# Walking a minibinder across an ArsR-type domain from *Liquorilactobacillus*

The target is an HTH arsR-type domain-containing protein from *Liquorilactobacillus*.

Target sequence: MSAKKIFPAQATEQEQLAEAEQIFKLLSNPVRLKMLKLLEKSSLNVNQLANSLQLEQSAVSHQLAILRQHQLVVAQRQGKANFYHLDDPHIIDIIDEGLAHADHVIRGKLHGQ

Starting binder sequence: SDDDDDDDSEERRVAMILLVAFARYLLRYAMENGLSEESFERLLRVLLRAFEDKFPKREVERFLKDYLEAFRRASS

Structure prediction before any mutation:
Amino acid sequence: MSAKKIFPAQATEQEQLAEAEQIFKLLSNPVRLKMLKLLEKSSLNVNQLANSLQLEQSAVSHQLAILRQHQLVVAQRQGKANFYHLDDPHIIDIIDEGLAHADHVIRGKLHGQ
Amino acid sequence: SDDDDDDDSEERRVAMILLVAFARYLLRYAMENGLSEESFERLLRVLLRAFEDKFPKREVERFLKDYLEAFRRASS
Repeated sequence: MSAKKIFPAQATEQEQLAEAEQIFKLLSNPVRLKMLKLLEKSSLNVNQLANSLQLEQSAVSHQLAILRQHQLVVAQRQGKANFYHLDDPHIIDIIDEGLAHADHVIRGKLHGQ
Repeated sequence: SDDDDDDDSEERRVAMILLVAFARYLLRYAMENGLSEESFERLLRVLLRAFEDKFPKREVERFLKDYLEAFRRASS
């Protein structure tokens, strides 16, 4: 079921906790949270993400590889490009809780002019 | 780091906001799924480890204590 992204049900408790730690480390970065929030709304390719985040495509590709390794995003080929989307609704709930609590800071409306 | 004036304070404030948001999520998750206090504590310690380079140990332990108390009140 959907909880296995944070707490993989088939793994030992130690493996589950180690993976949860890595997920929280990944989510503790505001730029990475913005990336995941964008993917919550729609499937996007590297170019679209890079444009939205104002980052180099190589930096976005690197972040996507890390997120994919931790099963937070999946790639789906559409034509000649990979499009990425969130894999687990529990990650969506974590992102929404984090952003709701840090709304004025993480959204960057007052900071990122 | 302790060398930056404004940026370090803002980064620490953002980190605290995220830590609180994630701890509140974990508490709600634990209640909805009937986790024991022991299981909740293990998850909370995992969260705090992810933030350990941003806060002094004493703040982390106080945070842990506060959320364990919140769990007990919510589960009683």

Every structure and every verdict on binding below is computed, not measured, so whether any of these designs really binds is unknown.

## The facing sides of helices 1 and 2

Step 1 makes four replacements in the starting design: Val20Glu and Leu26Phe in helix 1 of the binder, and Leu47Phe and Lys54Ala in helix 2. The model does not settle on a position for the starting binder, so the contacts of the old residues cannot be read. The variant is predicted to bind worse, and the starting design remains the running best. The new side chains have no dependable placement either, so the contacts cannot say which replacement matters.

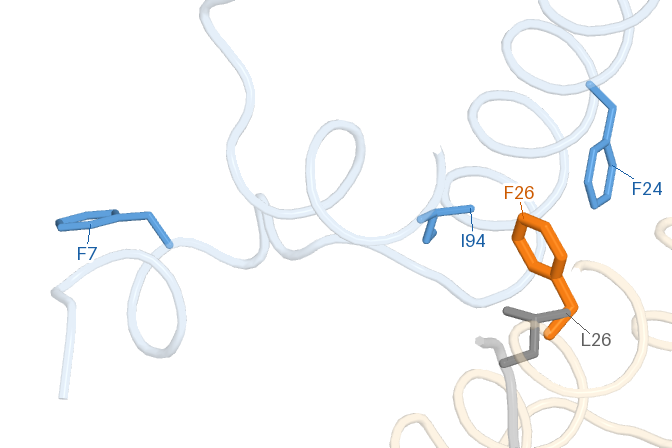
Leu26Phe in step 1, with the old side chain in gray, the new one in orange and target residues Phe7, Phe24 and Ile94 in blue. Only one of the repeated predictions is pictured each time, with dashes for its possible hydrogen bonds; the text follows the consensus of the predictions, so the two can differ.

Step 2 returns to the starting design and brings Ile17Ala, Ala21Gly and Asn33Arg in helix 1, with Arg49Lys in helix 2. Again there are no reliable earlier contacts to compare. The modelled interface improves, and all four replacements are carried forward. The binder now has a readable pose: Ala17 rests against target His101 and Ala102, Gly21 makes slight contact with target Glu97, Gly98 and His101, and Lys49 forms a salt bridge with target Glu21. Arg33 has no steady partner. The smaller side chains at 17 and 21 may let helix 1 sit closer to the target, though the four changes cannot be separated.

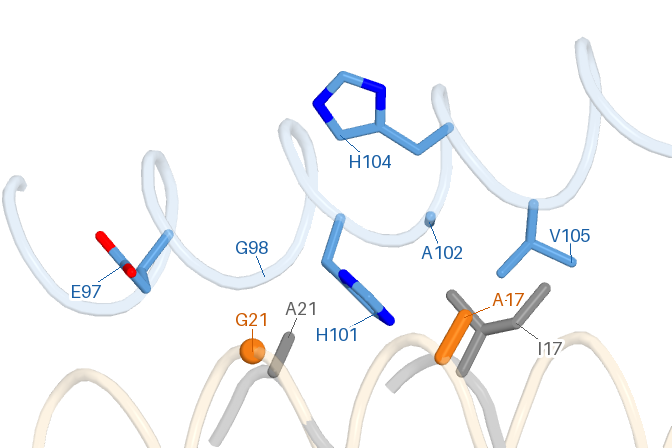
Ile17Ala and Ala21Gly in step 2, with target residues Glu97, Gly98, His101, Ala102, His104 and Val105.

## The middle of helix 2

Step 3 combines Arg13His in helix 1 with Arg42Thr, Ala50Asp and Phe51Met in helix 2. In the running best, Arg13 only grazes target Val105, while Arg42 forms a salt bridge with target Glu13. Ala50 lies against target Phe24 and Lys25, and Phe51 against target Ser28. This variant is far less likely to bind, by the model, and is set aside. Its pose is no longer reliable, so no new contacts can be named. One likely cost is at position 42, where threonine has no positive charge to offer Glu13.

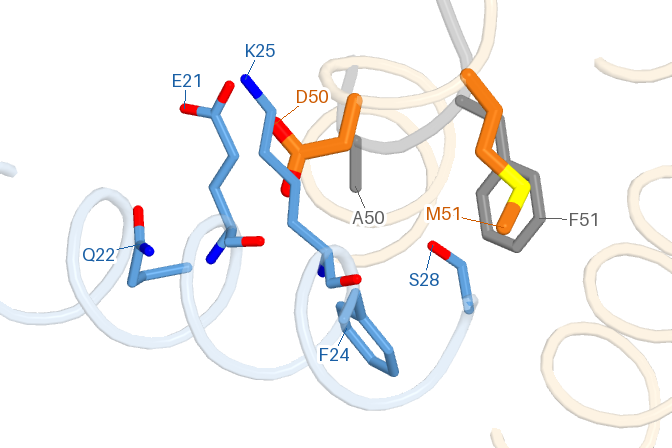
Ala50Asp and Phe51Met in step 3, with the variant laid onto the earlier design's pose and target residues Glu21, Gln22, Phe24, Lys25 and Ser28 drawn.

Step 4 stays in helix 2 with Lys49Pro and Phe51Tyr. Lys49 is the salt-bridge partner of target Glu21, and Phe51 sits against target Ser28. The pair is predicted to weaken binding, so the running best stands. Tyr51 keeps the contact with Ser28, but Pro49 has no steady partner. Elsewhere, Tyr25 loses target Asp93, and Ala50 loses target Phe24 and Lys25. Proline carries no charge to pair with Glu21, which probably contributes to the result.

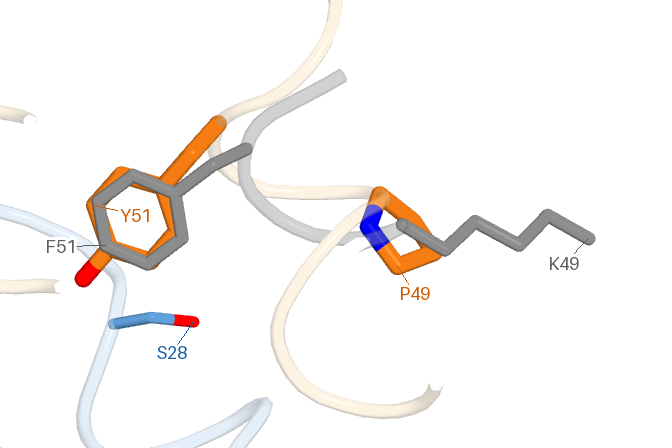
Phe51Tyr and Lys49Pro in step 4, with the old binder laid onto the new pose and target residue Ser28 drawn.

## The hydrophobic face of helix 1

Step 5 introduces Ala17Met, Tyr25Phe and Leu26Phe in helix 1 and Phe51Ile in helix 2. Before the change, Ala17 lies beside target His101 and Ala102, Tyr25 touches target Asp93, Ile94 and Glu97, Leu26 meets target Phe24, and Phe51 meets Ser28. The modelled interface deteriorates sharply, and none of the four is kept. The binder's placement becomes uncertain, leaving no contacts to compare. Methionine is much larger than alanine and may crowd the surface at position 17, but this combination cannot prove it.

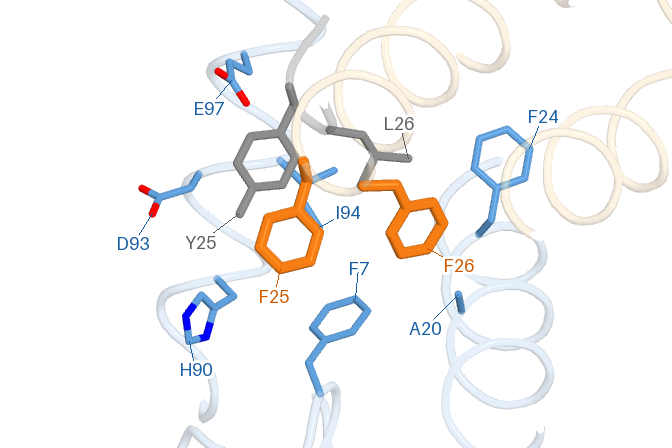
Tyr25Phe and Leu26Phe in step 5, with target residues Phe7, Ala20, Phe24, His90, Asp93, Ile94 and Glu97.

Step 6 tests Leu18Ile, Phe22Met and Tyr29Arg in helix 1 together with Ala50Gly in helix 2. Leu18 touches target Ser28, Leu33 and Ala102. Phe22 reaches target Phe24, Leu27, Ile94 and Gly98, whereas Tyr29 has no steady partner and Ala50 rests on Phe24 and Lys25. By the model, this version is far less likely to bind, and the running best is unchanged. With no trustworthy pose for the variant, the contacts do not explain the drop or single out a replacement.

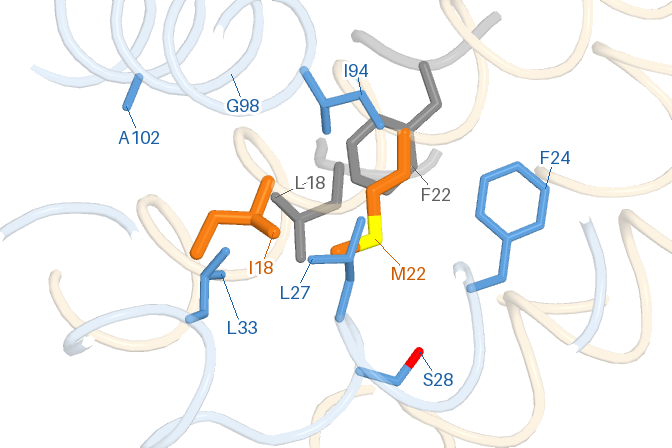
Phe22Met and Leu18Ile in step 6, with target residues Phe24, Leu27, Ser28, Leu33, Ile94, Gly98 and Ala102.

## Charged partners on both helices

Step 7 changes Arg28Gln in helix 1 and Lys49Arg, Ala50Arg and Phe51Asn in helix 2. Arg28 forms a salt bridge with target Glu97, and Lys49 forms one with target Glu21. Ala50 touches Phe24 and Lys25, and Phe51 touches Ser28. The variant is predicted to bind much worse and goes no further. Its pose cannot be relied on. A plausible inference is that charges now match poorly: Gln28 cannot form a salt bridge with Glu97, and Arg50 would bring positive charge toward Lys25.

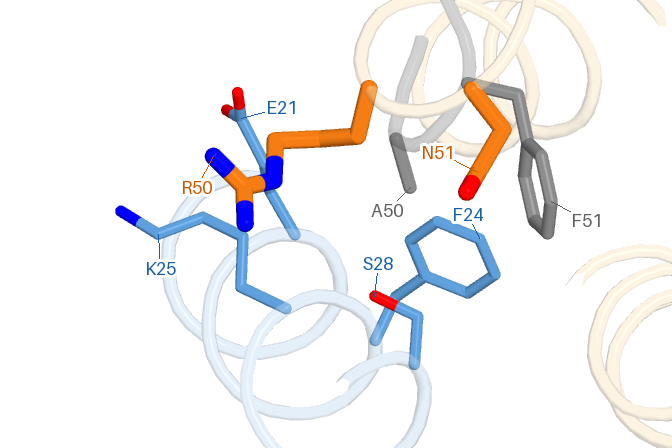
Ala50Arg and Phe51Asn in step 7, with target residues Glu21, Phe24, Lys25 and Ser28.

Step 8 replaces like with like: Leu18Ile and Tyr25Phe in helix 1, Arg42Lys and Lys49Arg in helix 2. The old residues are the ones already met, with Leu18 and Tyr25 on the hydrophobic face and Arg42 and Lys49 paired with target Glu13 and Glu21. Predicted binding is about level with the running best, which is retained. Ile18 touches target Pro30, Leu33 and Ala102, while Phe25 keeps Asp93 and Ile94 but not Glu97. Both salt bridges survive. The near-tie probably reflects how well charge and hydrophobic character are conserved.

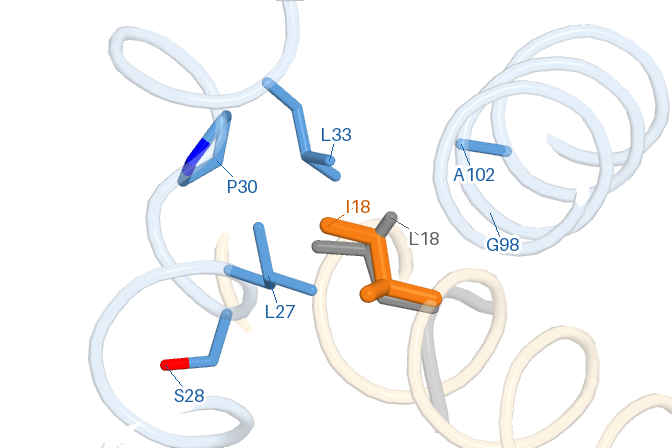
Leu18Ile in step 8, with target residues Leu27, Ser28, Pro30, Leu33, Gly98 and Ala102.

## Position 22 and its surroundings

Step 9 pairs Phe22Met in helix 1 with Val46Ala in helix 2. Phe22 spans target Phe24, Leu27, Ile94 and Gly98, and Val46 touches target Leu17, Ala20 and Glu21. The modelled interface deteriorates, so both replacements are dropped. Met22 now meets Leu27 and Leu33, and Ala46 meets Glu21 and Phe24. Both new side chains offer less hydrophobic bulk, a possible reason in this setting, but the two effects remain entangled.

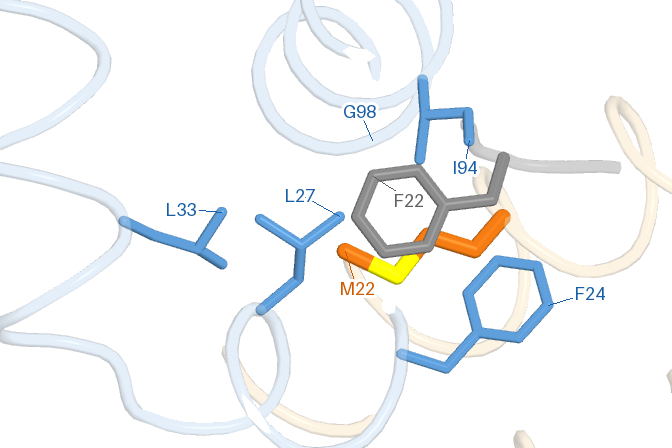
Phe22Met in step 9, with target residues Phe24, Leu27, Leu33, Ile94 and Gly98.

Step 10 brings Glu10Ala, Arg13Gln and Phe22Leu in helix 1, plus Ala50Leu in helix 2. Glu10 forms a salt bridge with target Lys109, and Arg13 has slight contact with Val105. Phe22 and Ala50 hold the places described above. Together the changes are predicted to weaken binding greatly, and the running best stays as it was. No dependable pose remains. Alanine cannot replace the charge that Glu10 offers Lys109, which may be one of several costs.

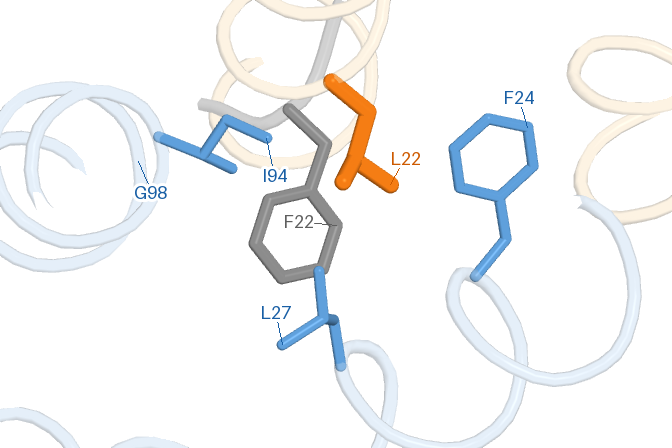
Phe22Leu in step 10, with target residues Phe24, Leu27, Ile94 and Gly98.

Step 11 replaces three helix 1 residues, Phe22Ile, Tyr25Glu and Leu26Met, and adds Phe51Met in helix 2. Phe22 and Tyr25 lie along the target's Ile94 region, Leu26 touches Phe24, and Phe51 touches Ser28. By the model, the result is far less likely to bind and is not adopted. The pose is again unreliable. Glu25 would put a negative charge near target Asp93 and Glu97, both acidic, so repulsion is a reasonable suspicion.

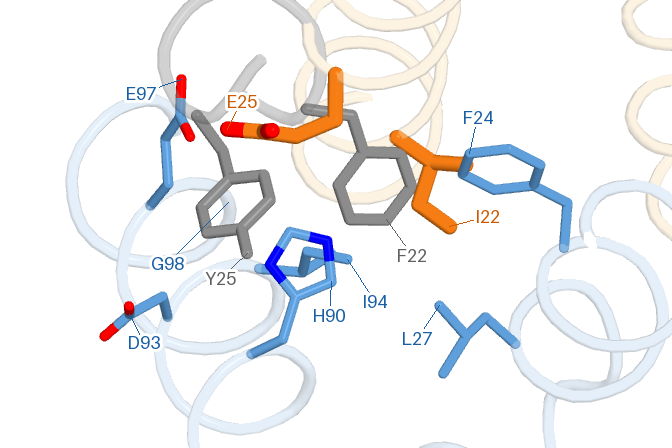
Phe22Ile and Tyr25Glu in step 11, with target residues Phe24, Leu27, His90, Asp93, Ile94, Glu97 and Gly98.

## The polar rim and the loop

Step 12 joins Val20Glu in helix 1 to Arg42Lys, Val46Ala and Lys49Arg in helix 2. Val20 lies against target His101, Arg42 pairs with Glu13, Val46 touches Leu17, Ala20 and Glu21, and Lys49 pairs with Glu21. This combination is predicted to bind better, and all four replacements enter the running best. Glu20 has slight contact with His101, Lys42 keeps its salt bridge and also meets Leu17, Ala46 retains only Glu21, and Arg49 preserves its pairing. Val14 gains target Ile106. A polar residue may suit the neighborhood of His101, but the step does not isolate it.

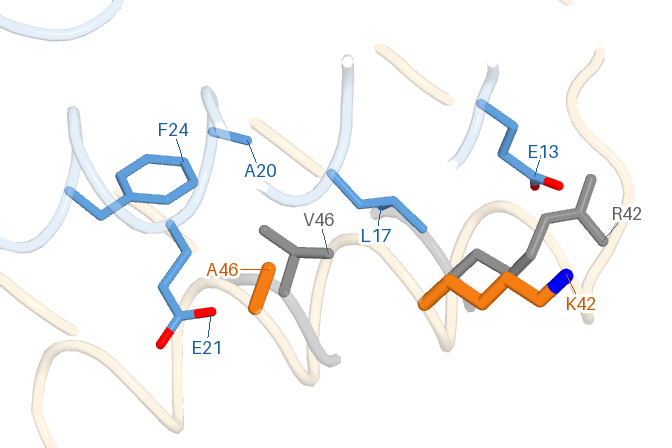
Val46Ala and Arg42Lys in step 12, with target residues Glu13, Leu17, Ala20, Glu21 and Phe24.

Step 13 spreads out: Asp4Val in the leading loop, Leu43Ile and Ala50Gly in helix 2, and Lys65Ala in helix 3. Leu43 touches target Leu17 and Ala50 touches Phe24 and Lys25, while Asp4 and Lys65 have no steady target contact. The modelled interface deteriorates badly, and the running best is kept. Without a reliable pose, the contacts leave this result unexplained.

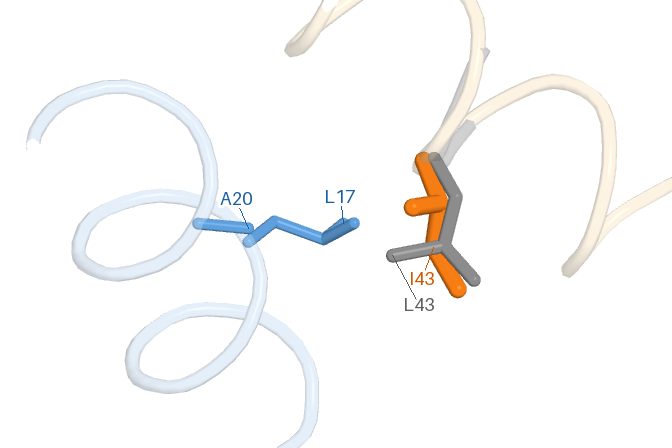
Leu43Ile in step 13, with the variant laid onto the earlier design's pose and target residues Leu17 and Ala20 drawn.

## Positions 50 and 22 in a new setting

Step 14 makes two replacements, Tyr29Arg in helix 1 and Ala50Gly in helix 2. Tyr29 has no steady partner, and Ala50 rests on Phe24 and Lys25. The variant is more likely to bind, by the model, and both changes are carried forward. Arg29 grazes target His90, and Gly50 has only light contact with Glu21, Phe24, Lys25 and Ser28. Lys54 gains Ser28, while Leu18 loses Gly98 and the hydrogen bond between Arg24 and His101 disappears. Glycine's small size may ease the fit of helix 2, although Arg29 could also contribute.

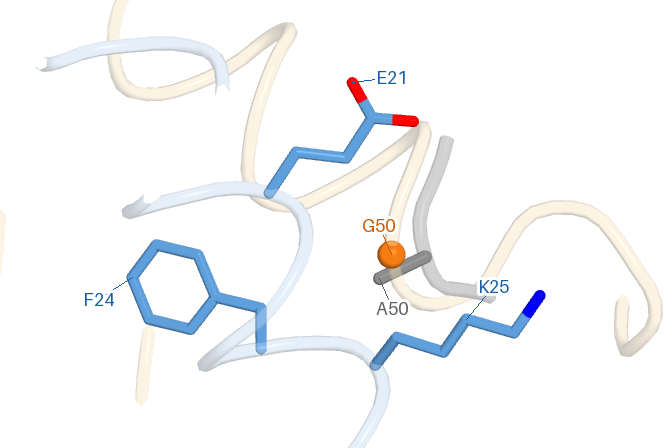
Ala50Gly in step 14, with target residues Glu21, Phe24 and Lys25.

Step 15 takes Phe22Met in helix 1 and Leu48Ala in helix 2. Phe22 now touches Phe24, Leu27, Leu33, Ile94 and Gly98, and Leu48 has no steady target contact. The pair is predicted to strengthen binding and joins the running best. Met22 keeps Leu27, Leu33 and Ile94. Around it, Leu18 regains Gly98, Leu26 reaches Ile94 and Ala46 reaches Phe24. Methionine is still hydrophobic, and its neighbors seem to take up some of the contact. Its different showing in step 9 suggests that the surroundings matter.

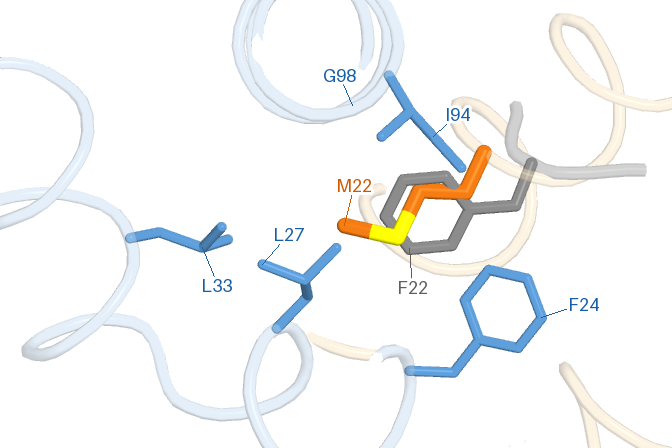
Phe22Met in step 15, with target residues Phe24, Leu27, Leu33, Ile94 and Gly98.

Step 16 changes Arg33Asn in helix 1 and Gly50Ala in helix 2. Arg33 has no steady partner, and Gly50 has the light contacts just described. The modelled interface deteriorates, so Arg33 and Gly50 stay. Yet Ala50 sits firmly against Phe24 and Lys25, Leu43 gains Leu17, and Asn33 touches nothing steadily. Added contact therefore does not explain the decline.

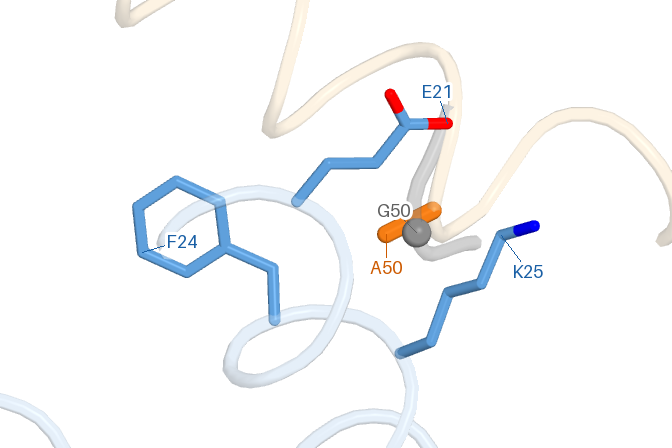
Gly50Ala in step 16, with target residues Glu21, Phe24 and Lys25.

## The outer part of helix 1

Step 17 consists of Arg13Met and Leu19Met, both in helix 1. Arg13 lies against target Lys109, one positive charge close to another, and Leu19 has no steady target contact. The variant is predicted to bind better, and both replacements are adopted. Met13 rests on Val105 and Lys109, Met19 still has no steady partner, and Leu43 gains Leu17. Lys42 gives up some contact with Glu13. Removing the clash of like charges at position 13 is a likely benefit, though Leu19Met arrives alongside it.

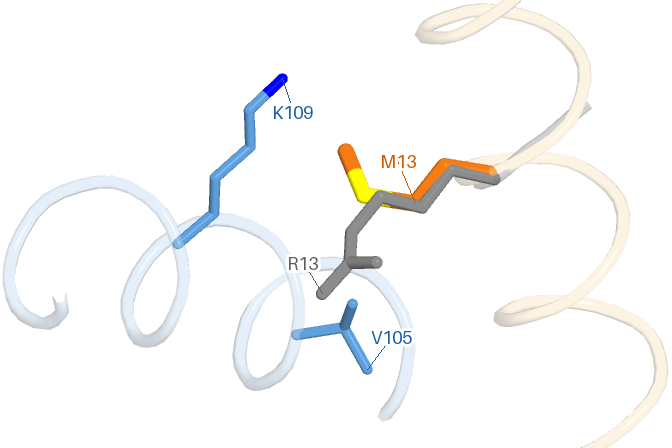
Arg13Met in step 17, with target residues Val105 and Lys109.

The design from step 17 is the overall best, and its predicted binding is far better than that of the starting design.

Final binder sequence: SDDDDDDDSEERMVAMALMEGMARYLLRRAMERGLSEESFEKLLRALARGFEDKFPKREVERFLKDYLEAFRRASS

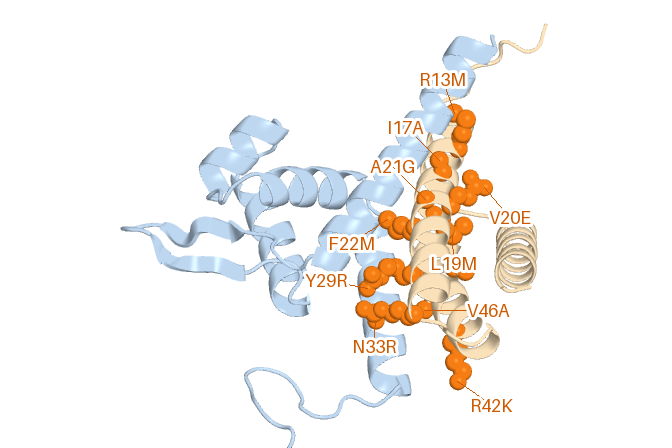
The whole final complex, with the target in pale blue, the binder in pale orange and the side chains that differ from the start shown as orange spheres.

## What this target wants from a binder

The predictions favor a two-helix grip. On helix 1, positions 14, 17, 18, 22, 25 and 26 form a largely hydrophobic strip against the target's Phe24, Leu27, Ile94, Ala102 and neighboring residues. Alanine serves at 17, and leucine at 18 and 26. Methionine works at 22 in the final setting, and Tyr25 adds an aromatic ring. Position 13 also favors methionine, beside target Val105 and Lys109.

Charge frames this strip. In the final model, Arg28 pairs with target Glu97, Lys42 with Glu13 and Arg49 with Glu21, while Glu20 hydrogen-bonds to His101. Lysine and arginine both preserve the pairing at 42 and 49. On helix 2, Leu43, Ala46, Leu47 and Phe51 supply hydrophobic contact, and glycine at 50 keeps the contact light.

The predictions advise against negative charge at 25, loss of positive charge at 28, 42 or 49, and charged or bulky residues at 50. They also give no support for replacing Phe51 or for enlarging Ala17. These cautions come from combined replacements, so each is a lead rather than a proven rule. Position 22 shows why: the same methionine accompanies both weaker and stronger predictions, depending on what surrounds it.